# Substitutions in a minibinder against a Pseudonocardia UbiC transcription regulator-associated domain-containing protein

Target sequence: MSHPTSVHGLRRDQDRLIRLLRDSDSATKTLSGWTGSPINLRMVSRRDDMLADSEFADLDLWRTAPVQRREVCLLDARGTVLSAATSVVVLSRLPRAAASELCETDIPLGLVLARLQVRRHTLEVIRKAWAGGEETEVLFEVTARMDIGGIPVAMVHEKYTEDAVHSAVPEAQP

Starting minibinder sequence: MTKEERKKLIDELGDNAAKLLQEYIKILLSPDLTEEDREKIREEGNKYQGYNADIFNKIFDSL

The two are predicted to dock like this:
């Protein structure tokens, strides 16, 4: 178990987790390795919506389109919330079976997209300012685009908690 | 192709793809259609996967 109590140690762990997330196609796989724990998904909401104007450029769309919006939490085996994520999925760009799974089941988005050989591209990481507030559980946020064959199919916005950073296992973990 | 044939092909798409293609068909049939808009619709169809791309192309090329 790491010693996360020093400010230097916390910043080092935060920077290392961010680097692992940038280098991975799967946040769930990264968190599983990071914590040494199975990662559970809790579906918070799923809804049909229309793409917002501010989202057009990142998803290479010239006008609004129907999308699915998803909100989930990723938890370790003890129920600790590691991250909260929202996503926007352009279902028309997915094979019918995959789009149907996302509409009709609680299967994780990352699992569906992994079967389609998704690539994850981290577009932005925002570290929360320590001087900025009363209190926050969120230490950093990641914005990523999910591409299949070079085609954008989803955007994901992930908020990572202080608990996630503190949950690192020692690097000698097997 | 006939309107009946087109409807049958659209029914083979998932709901979101079908809704989007129906909106594009309205644009493609509009007297105000520009070549720029037509090309943007073609480019979106090129981003579809597998059978959805085949259905889109059949309908697009018929209009």
């Amino acid at each position: 178990m790491s010693h996360p109590t020093s400010v230097h140690g916390l910043r080092r762990d935060q920077d290392r987790l961010i680097r692992l997330l940038r280098d991975s196609d799967s946040a769930t796989k990264t968190l599983s390795g990071w914590t040494g724990s199975p990662i559970n998904l809790r579906m918070v909401s799923r809804r049909d919506d229309m793409l917002a104007d501010s989202e057009f450029a990142d998803l290479d769309l010239w006008r609004t389109a129907p999308v699915q919006r998803r909100e989930v939490c990723l938890l370790d085996a003890r129920g600790t919330v590691l991250s909260a994520a929202t996503s926007v999925v352009v279902l028309s760009r997915l094979p019918r079976a995959a789009a149907s799974e996302l509409c009709e089941t609680d299967i994780p988005l990352g699992l569906v997209l992994a079967r389609l050989q998704v690539r994850r591209h981290t577009l932005e990481v925002i570290r929360k300012a320590w001087a900025g507030g009363e209190e926050t559980e969120v230490l950093f946020e990641v914005t990523a685009r999910m591409d299949i064959g070079g085609i954008p199919v989803a955007m994901v916005h992930e908020k990572y908690t202080e608990d996630a950073v503190h949950s690192a296992v020692p690097e000698a973990q097997p | 192709m006939t309107k009946e044939e087109r409807k049958k092909l659209i029914d083979e798409l998932g709901d979101n793809a079908a809704k989007l293609l129906q909106e594009y068909i309205k644009i493609l049939l509009s007297p105000d259609l520009t070549e720029e808009d037509r090309e943007k619709i073609r480019e979106e169809g090129n981003k579809y996967q597998g059978y959805n791309a085949d259905i889109f192309n059949k309908i697009f090329d018929s209009l």

Every structure and binding outcome described here comes from a computed prediction, not from a measurement.

## Leucine 63 to aspartate

The first mutant changes the binder's last residue, leucine 63, which has no stable target contact, to aspartate. The modelled interaction gets much weaker, and the starting design remains the current lead. The mutant cannot be placed reliably on the target, which the contacts do not explain.

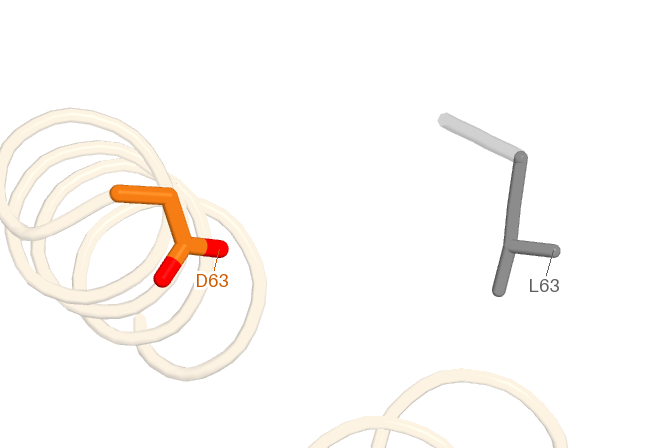
Leucine 63 to aspartate on the earlier pose, old side chain gray and new orange; target residues, blue elsewhere, are too distant to appear. Here and below, any dashes link polar atoms that lie close in one sampled model; only those that persist from model to model count as bonds in the text.

## Alanine 17 to glycine and aspartate 37 to glutamate

Binder Ala17, in helix 2, rests against target Ser92, while Asp37, in helix 3, meets target Trp62. The double mutant scores below the current lead. The binder shifts, leaving Gly17 only grazing Ser92 and Glu37 without a steady partner. Lost packing is a plausible cause at either site.

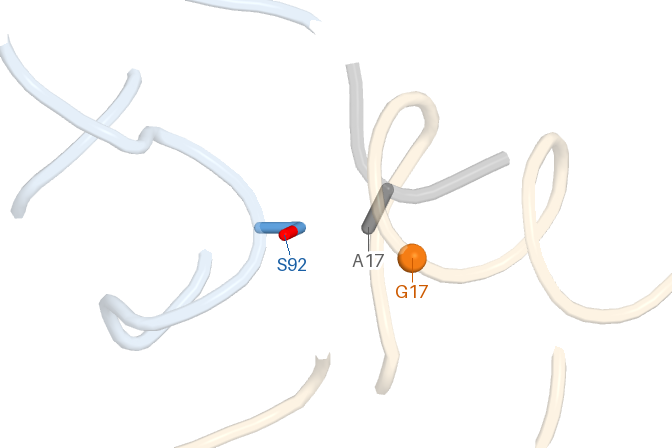
Alanine 17 to glycine beside target Ser92.

## Isoleucine 41 to tryptophan

Ile41, in binder helix 3, also lies against target Trp62. Tryptophan here is expected to hurt binding. The new ring meets target Arg63 instead, and binder Leu20 and Lys40 lose contacts, suggesting that the added bulk displaces the binder.

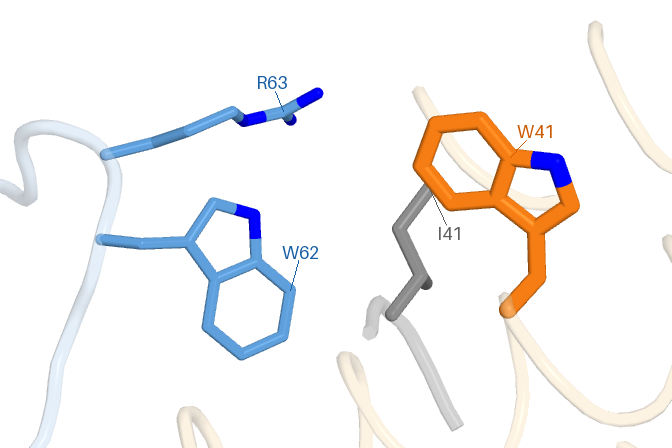
Isoleucine 41 to tryptophan with target Trp62 and Arg63.

## Leucine 20 to phenylalanine and asparagine 52 to histidine

Leu20, in binder helix 2, covers target Ala65 and Pro66, and the binder's loop residue Asn52 hydrogen-bonds to the backbone of target Leu94. With both replaced, the modelled interface deteriorates sharply. No dependable pose emerges; either ring may fit poorly where a smaller side chain sat.

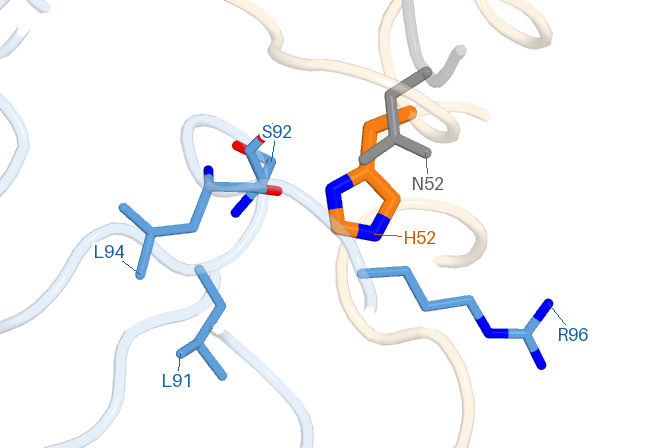
Asparagine 52 to histidine among target Leu91, Ser92, Leu94 and Arg96.

## Glycine 14 to aspartate and lysine 19 to isoleucine

The binder's loop residue Gly14 just brushes target Arg96, as its helix 2 residue Lys19 does target Pro66. This mutant scores far below the current lead, and its placement is uncertain. The loop may need glycine's backbone freedom, although the two effects cannot be separated.

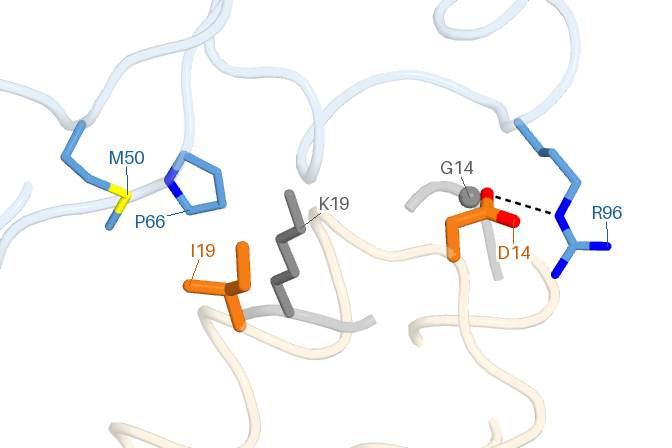
Glycine 14 to aspartate and lysine 19 to isoleucine, with target Met50, Pro66 and Arg96.

## Glycine 14 to phenylalanine

Here binder Gly14, at the edge of target Arg96, changes alone. The modelled interaction again gets much weaker, with no trustworthy pose. This fits a loop that has difficulty accommodating a side chain, whether charged or aromatic.

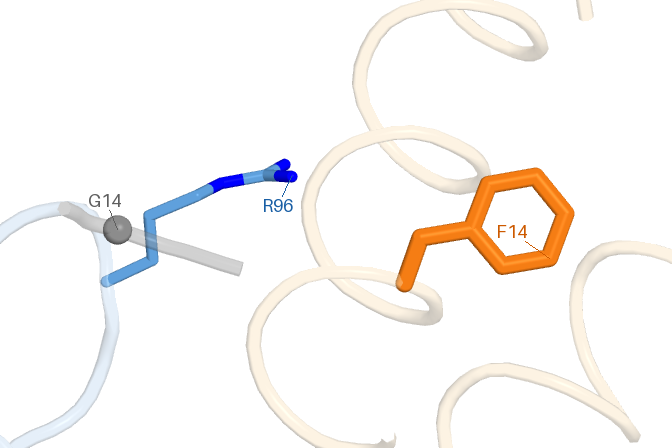
Glycine 14 to phenylalanine on the earlier pose, near target Arg96.

## Glutamate 44 to arginine and glutamine 49 to glutamate

In binder helix 3, Glu44 forms a salt bridge with target Arg93, and Gln49 leans on target Pro95. Together the substitutions are expected to hurt greatly. The binder finds no clear position, possibly because its Arg44 would face another positive charge.

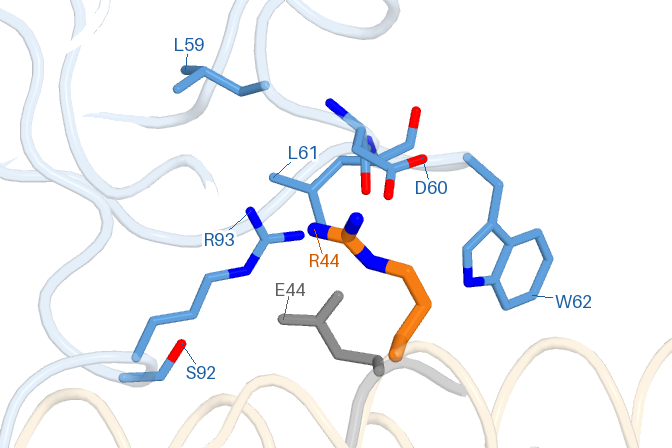
Glutamate 44 to arginine on the earlier pose, near target Asp60, Trp62 and Arg93.

## Isoleucine 27 to valine

Ile27, in binder helix 2, contacts target Arg63. The valine mutant scores far below the current lead and lacks a reliable pose. Only a methyl group is removed, so the starting interface may have little packing to spare.

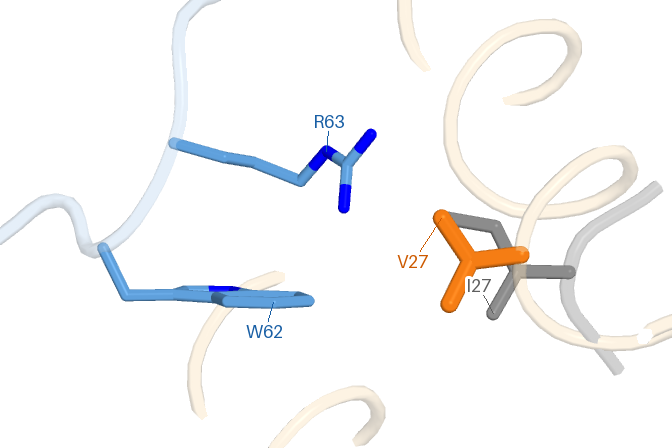
Isoleucine 27 to valine, overlaid beside target Trp62 and Arg63.

## Tyrosine 24 to lysine and glutamine 49 to alanine

Tyr24, in binder helix 2, lightly touches target Trp62 and Arg63, while binder Gln49 meets target Pro95. The modelled interface deteriorates severely, leaving the pose unresolved. A lysine near Arg63 could be repelled, and alanine could forfeit the proline contact.

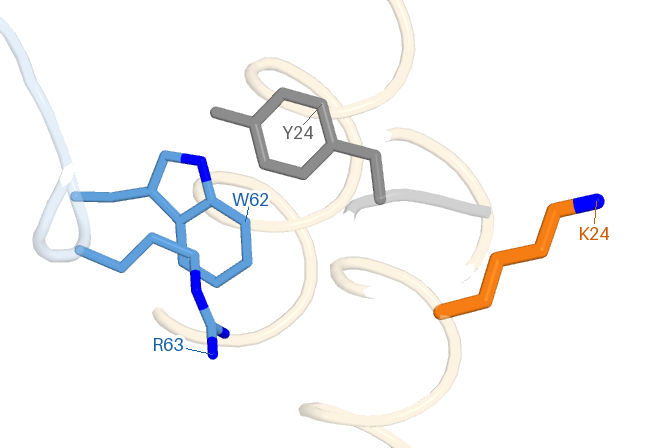
Tyrosine 24 to lysine, overlaid beside target Trp62 and Arg63.

## Aspartate 37 to phenylalanine and lysine 40 to isoleucine

Binder Asp37 and Lys40 both lie against target Trp62 from helix 3. Making them hydrophobic leaves the modelled interaction far weaker. With no credible pose the cause is unclear, but a neighbouring tryptophan evidently does not guarantee that greasier residues will suit.

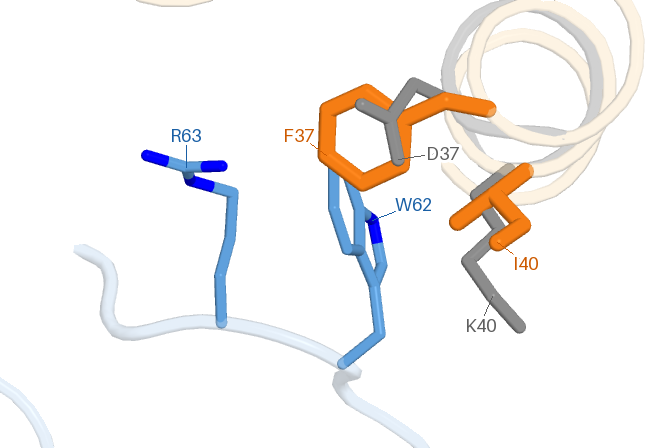
Aspartate 37 to phenylalanine and lysine 40 to isoleucine, overlaid near target Trp62 and Arg63.

## Leucine 20 to methionine

This substitution alters only binder Leu20, which sits on target Ala65 and Pro66. The mutant scores far below the current lead and cannot be positioned with confidence. Leucine's compact, branched shape may suit this patch better than flexible methionine or the earlier phenylalanine.

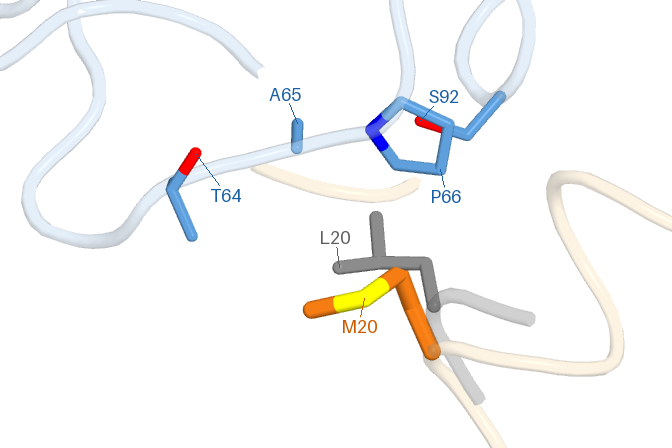
Leucine 20 to methionine with target Thr64, Ala65, Pro66 and Ser92.

## Asparagine 16 to leucine and aspartate 37 to tyrosine

Asn16, in binder helix 2, touches target Leu91, and binder Asp37 touches target Trp62. The pair is expected to hurt badly, and yields no settled pose. Every mutant replacing Asp37 has lost ground, hinting that aspartate matters, but each carries a second substitution.

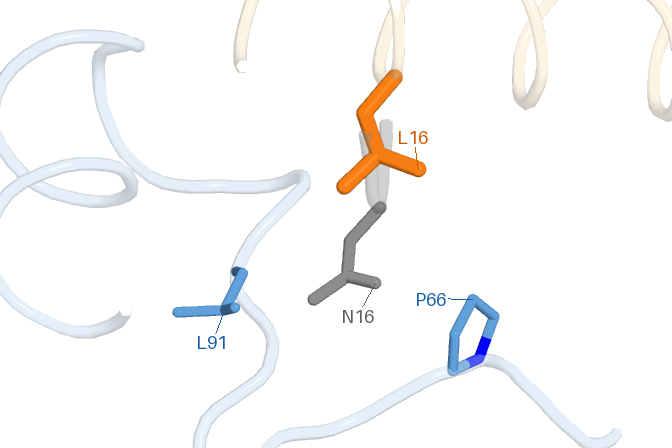
Asparagine 16 to leucine on the earlier pose, beside target Pro66 and Leu91.

## Lysine 40 to valine and glutamate 44 to valine

Binder Lys40 contacts target Trp62, and binder Glu44 pairs with target Arg93. With two valines, the modelled interface deteriorates greatly and no convincing arrangement appears. Valine cannot form the salt bridge, and its low helix propensity may also unsettle helix 3.

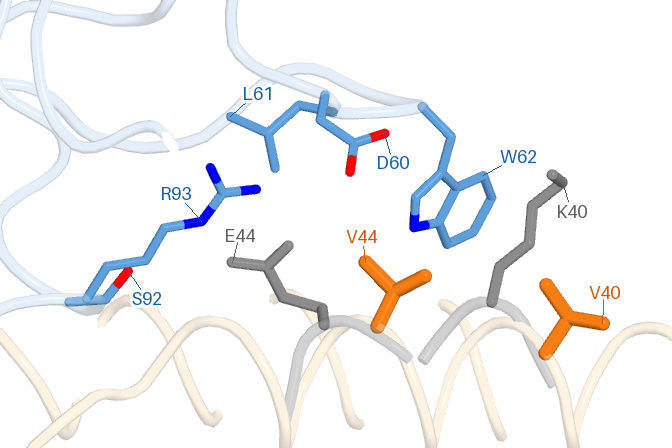
Lysine 40 and glutamate 44 to valine, overlaid near target Asp60, Trp62 and Arg93.

## Glutamate 44 to alanine

Binder Glu44, the partner of target Arg93, is now trimmed on its own. The modelled interaction gets far weaker, and the pose becomes uncertain. Since alanine favors helices, the missing acidic side chain is the likelier explanation.

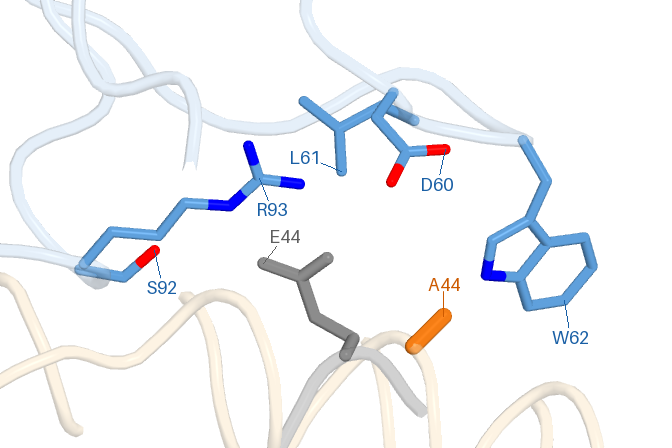
Glutamate 44 to alanine, overlaid near target Asp60, Trp62 and Arg93.

## Glutamate 44 to arginine

This mutant reverses the binder charge facing target Arg93 while keeping binder Gln49. It too scores far below the current lead, without a reliable pose. Arginine alone thus suffices for a large loss, and all the mutants at position 44 are consistent with a need for negative charge.

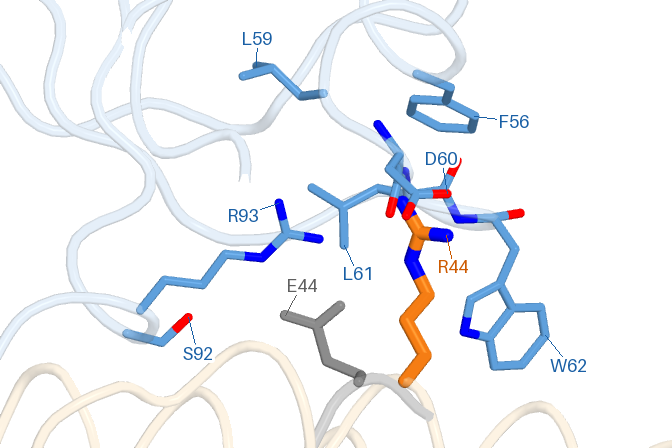
Glutamate 44 to arginine, overlaid near target Phe56, Asp60, Trp62 and Arg93.

## Asparagine 16 to glutamate and tyrosine 48 to glutamine

Binder Asn16 rests on target Leu91, and Tyr48, in binder helix 3, lies across target Ser92 and Arg93. The modelled interaction gets stronger, and this mutant becomes the current lead.

In a shifted pose, binder Glu16 packs against target Pro66, Leu91 and Ser92. Binder Gln48 hydrogen-bonds to the backbone of target Thr64 and, through its own backbone, to Ser92. The backbone bond to target Arg96 passes from binder Glu12 to Asp11. Longer reach at 16 or less bulk at 48 may allow a better fit, but neither is tested alone.

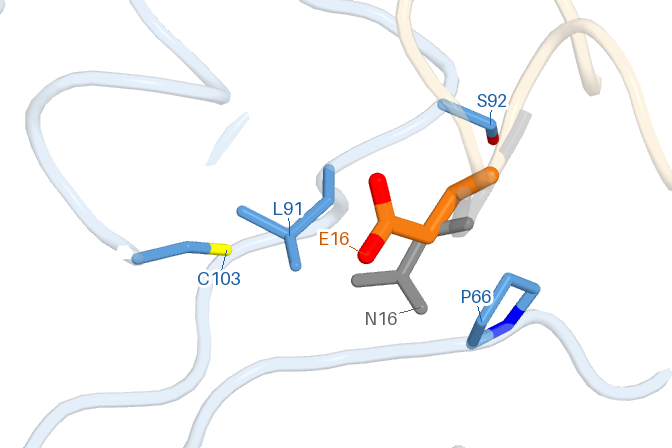
Asparagine 16 to glutamate with target Pro66, Leu91, Ser92 and Cys103.

## Glutamine 49 to methionine and tyrosine 51 to leucine

In the current lead, binder Gln49 only skims target Ser92 and Arg93. The binder's loop residue Tyr51 sits on target Pro95 and shares a backbone-to-backbone hydrogen bond with Arg93. The modelled interface improves greatly, and both substitutions are carried forward.

Binder Leu51 keeps those contacts and adds target Ile148, while binder Met49 stays peripheral. Binder Leu20, Tyr24 and Ile27 gain packing against target Trp62, although some contacts elsewhere are lost. A better fit of leucine to the nonpolar patch is a reasonable inference, though methionine may contribute.

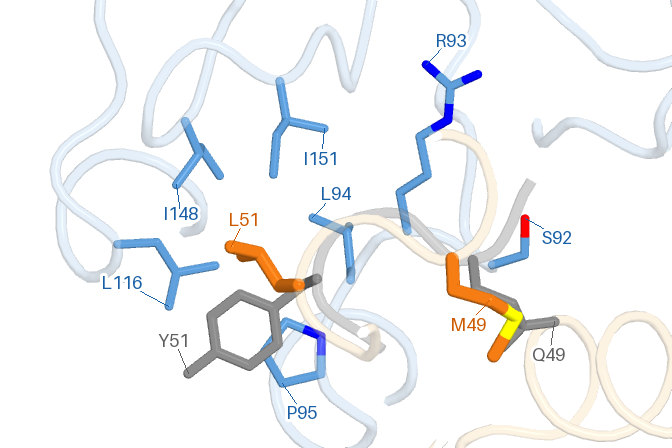
Glutamine 49 to methionine and tyrosine 51 to leucine, near target Arg93, Pro95, Ile148 and Ile151.

## Glutamate 12 to serine and alanine 17 to proline

Glu12, in binder helix 1, now scarcely reaches target Arg96, and binder Ala17 still meets target Ser92. The mutant scores far below the current lead and is dropped. Both new residues keep similar contacts, but binder Glu16 loses Ser92, and binder Leu20 and Tyr24 lose target Trp62. Proline lacks a backbone amide hydrogen and may distort helix 2, though serine's share is unknown.

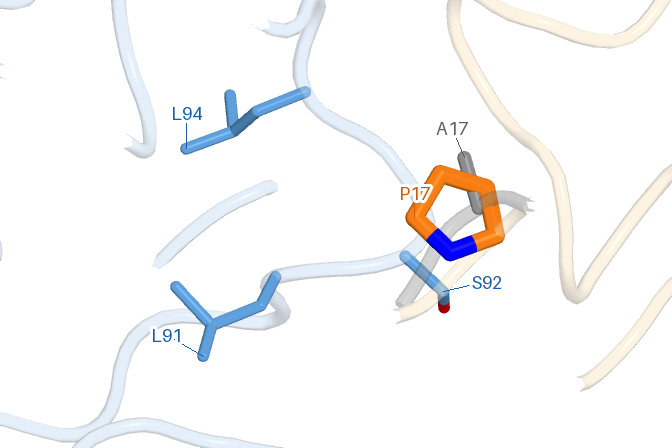
Alanine 17 to proline with target Leu91, Ser92 and Leu94.

## Glutamine 48 to isoleucine

In the current lead, binder Gln48 hydrogen-bonds to target Arg93 and the backbones of target Asp60 and Trp62, and packs against target Leu61 and Trp62. Isoleucine is expected to help binding, and is kept.

Binder Ile48 nestles against target Leu61, Arg63 and Ala65, with its backbone bonded to target Ser92. Binder Tyr24 gains a hydrogen bond to target Arg63, binder Glu44 gains one to Trp62, and binder Leu20 returns from Trp62 to target Pro66. Nonpolar packing and these neighbouring adjustments apparently outweigh glutamine's lost hydrogen bonds.

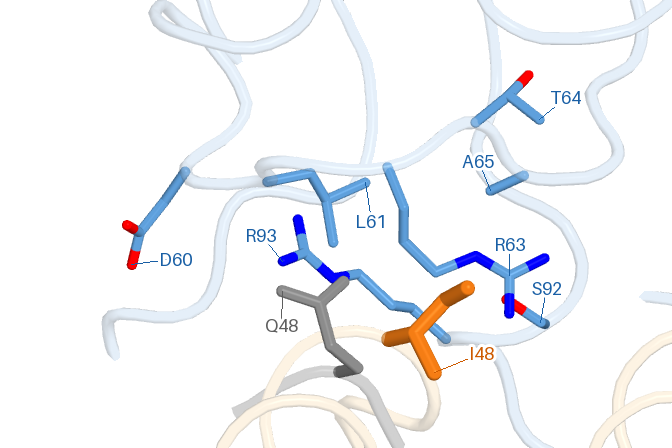
Glutamine 48 to isoleucine among target Leu61, Arg63, Ala65 and Ser92.

## What the target wants from a binder

The best design carries asparagine 16 to glutamate, tyrosine 48 to isoleucine, glutamine 49 to methionine and tyrosine 51 to leucine. It scores far above the starting design, with a confidently predicted interface.

Final sequence: MTKEERKKLIDELGDEAAKLLQEYIKILLSPDLTEEDREKIREEGNKIMGLNADIFNKIFDSL

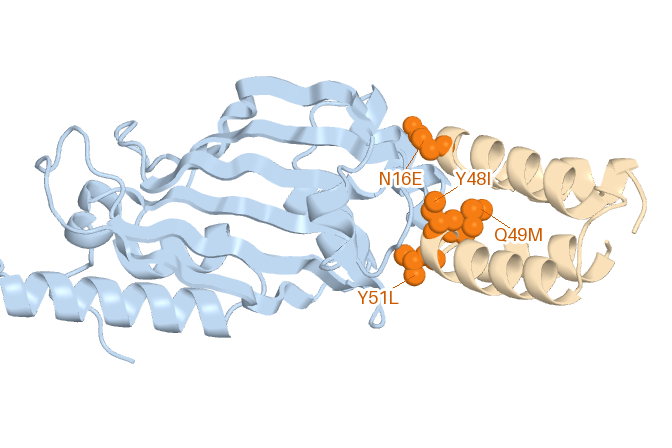
The final complex, with the target pale blue, the binder pale orange and the substituted side chains as orange spheres.

The predictions favor aliphatic side chains at three binder positions: isoleucine at 48 against target Leu61, Arg63 and Ala65; leucine at 51 against target Pro95, Ile148 and Ile151; and leucine at 20 against target Pro66. They also favor glutamate at 16, beside target Pro66 and Leu91, and alanine at 17, against target Ser92. Evidence for positions 16, 17, 49 and 51 comes only from paired substitutions.

Among the binder's polar residues, Glu44 has the strongest support, pairing with target Arg93 at first and target Arg63 in the end. The final model also has a salt bridge from binder Lys47 to target Asp60, and hydrogen bonds from binder Tyr24 to target Arg63 and from binder Asn52 to the target backbone at Ser92 and Leu94, though none is tested in isolation.

The predictions favor keeping the binder's Gly14, Ile27, Leu63 and, less certainly, Asp37. They disfavor removing the acid at 44, placing tryptophan at 41 or methionine at 20, and probably introducing glycine or proline at 17.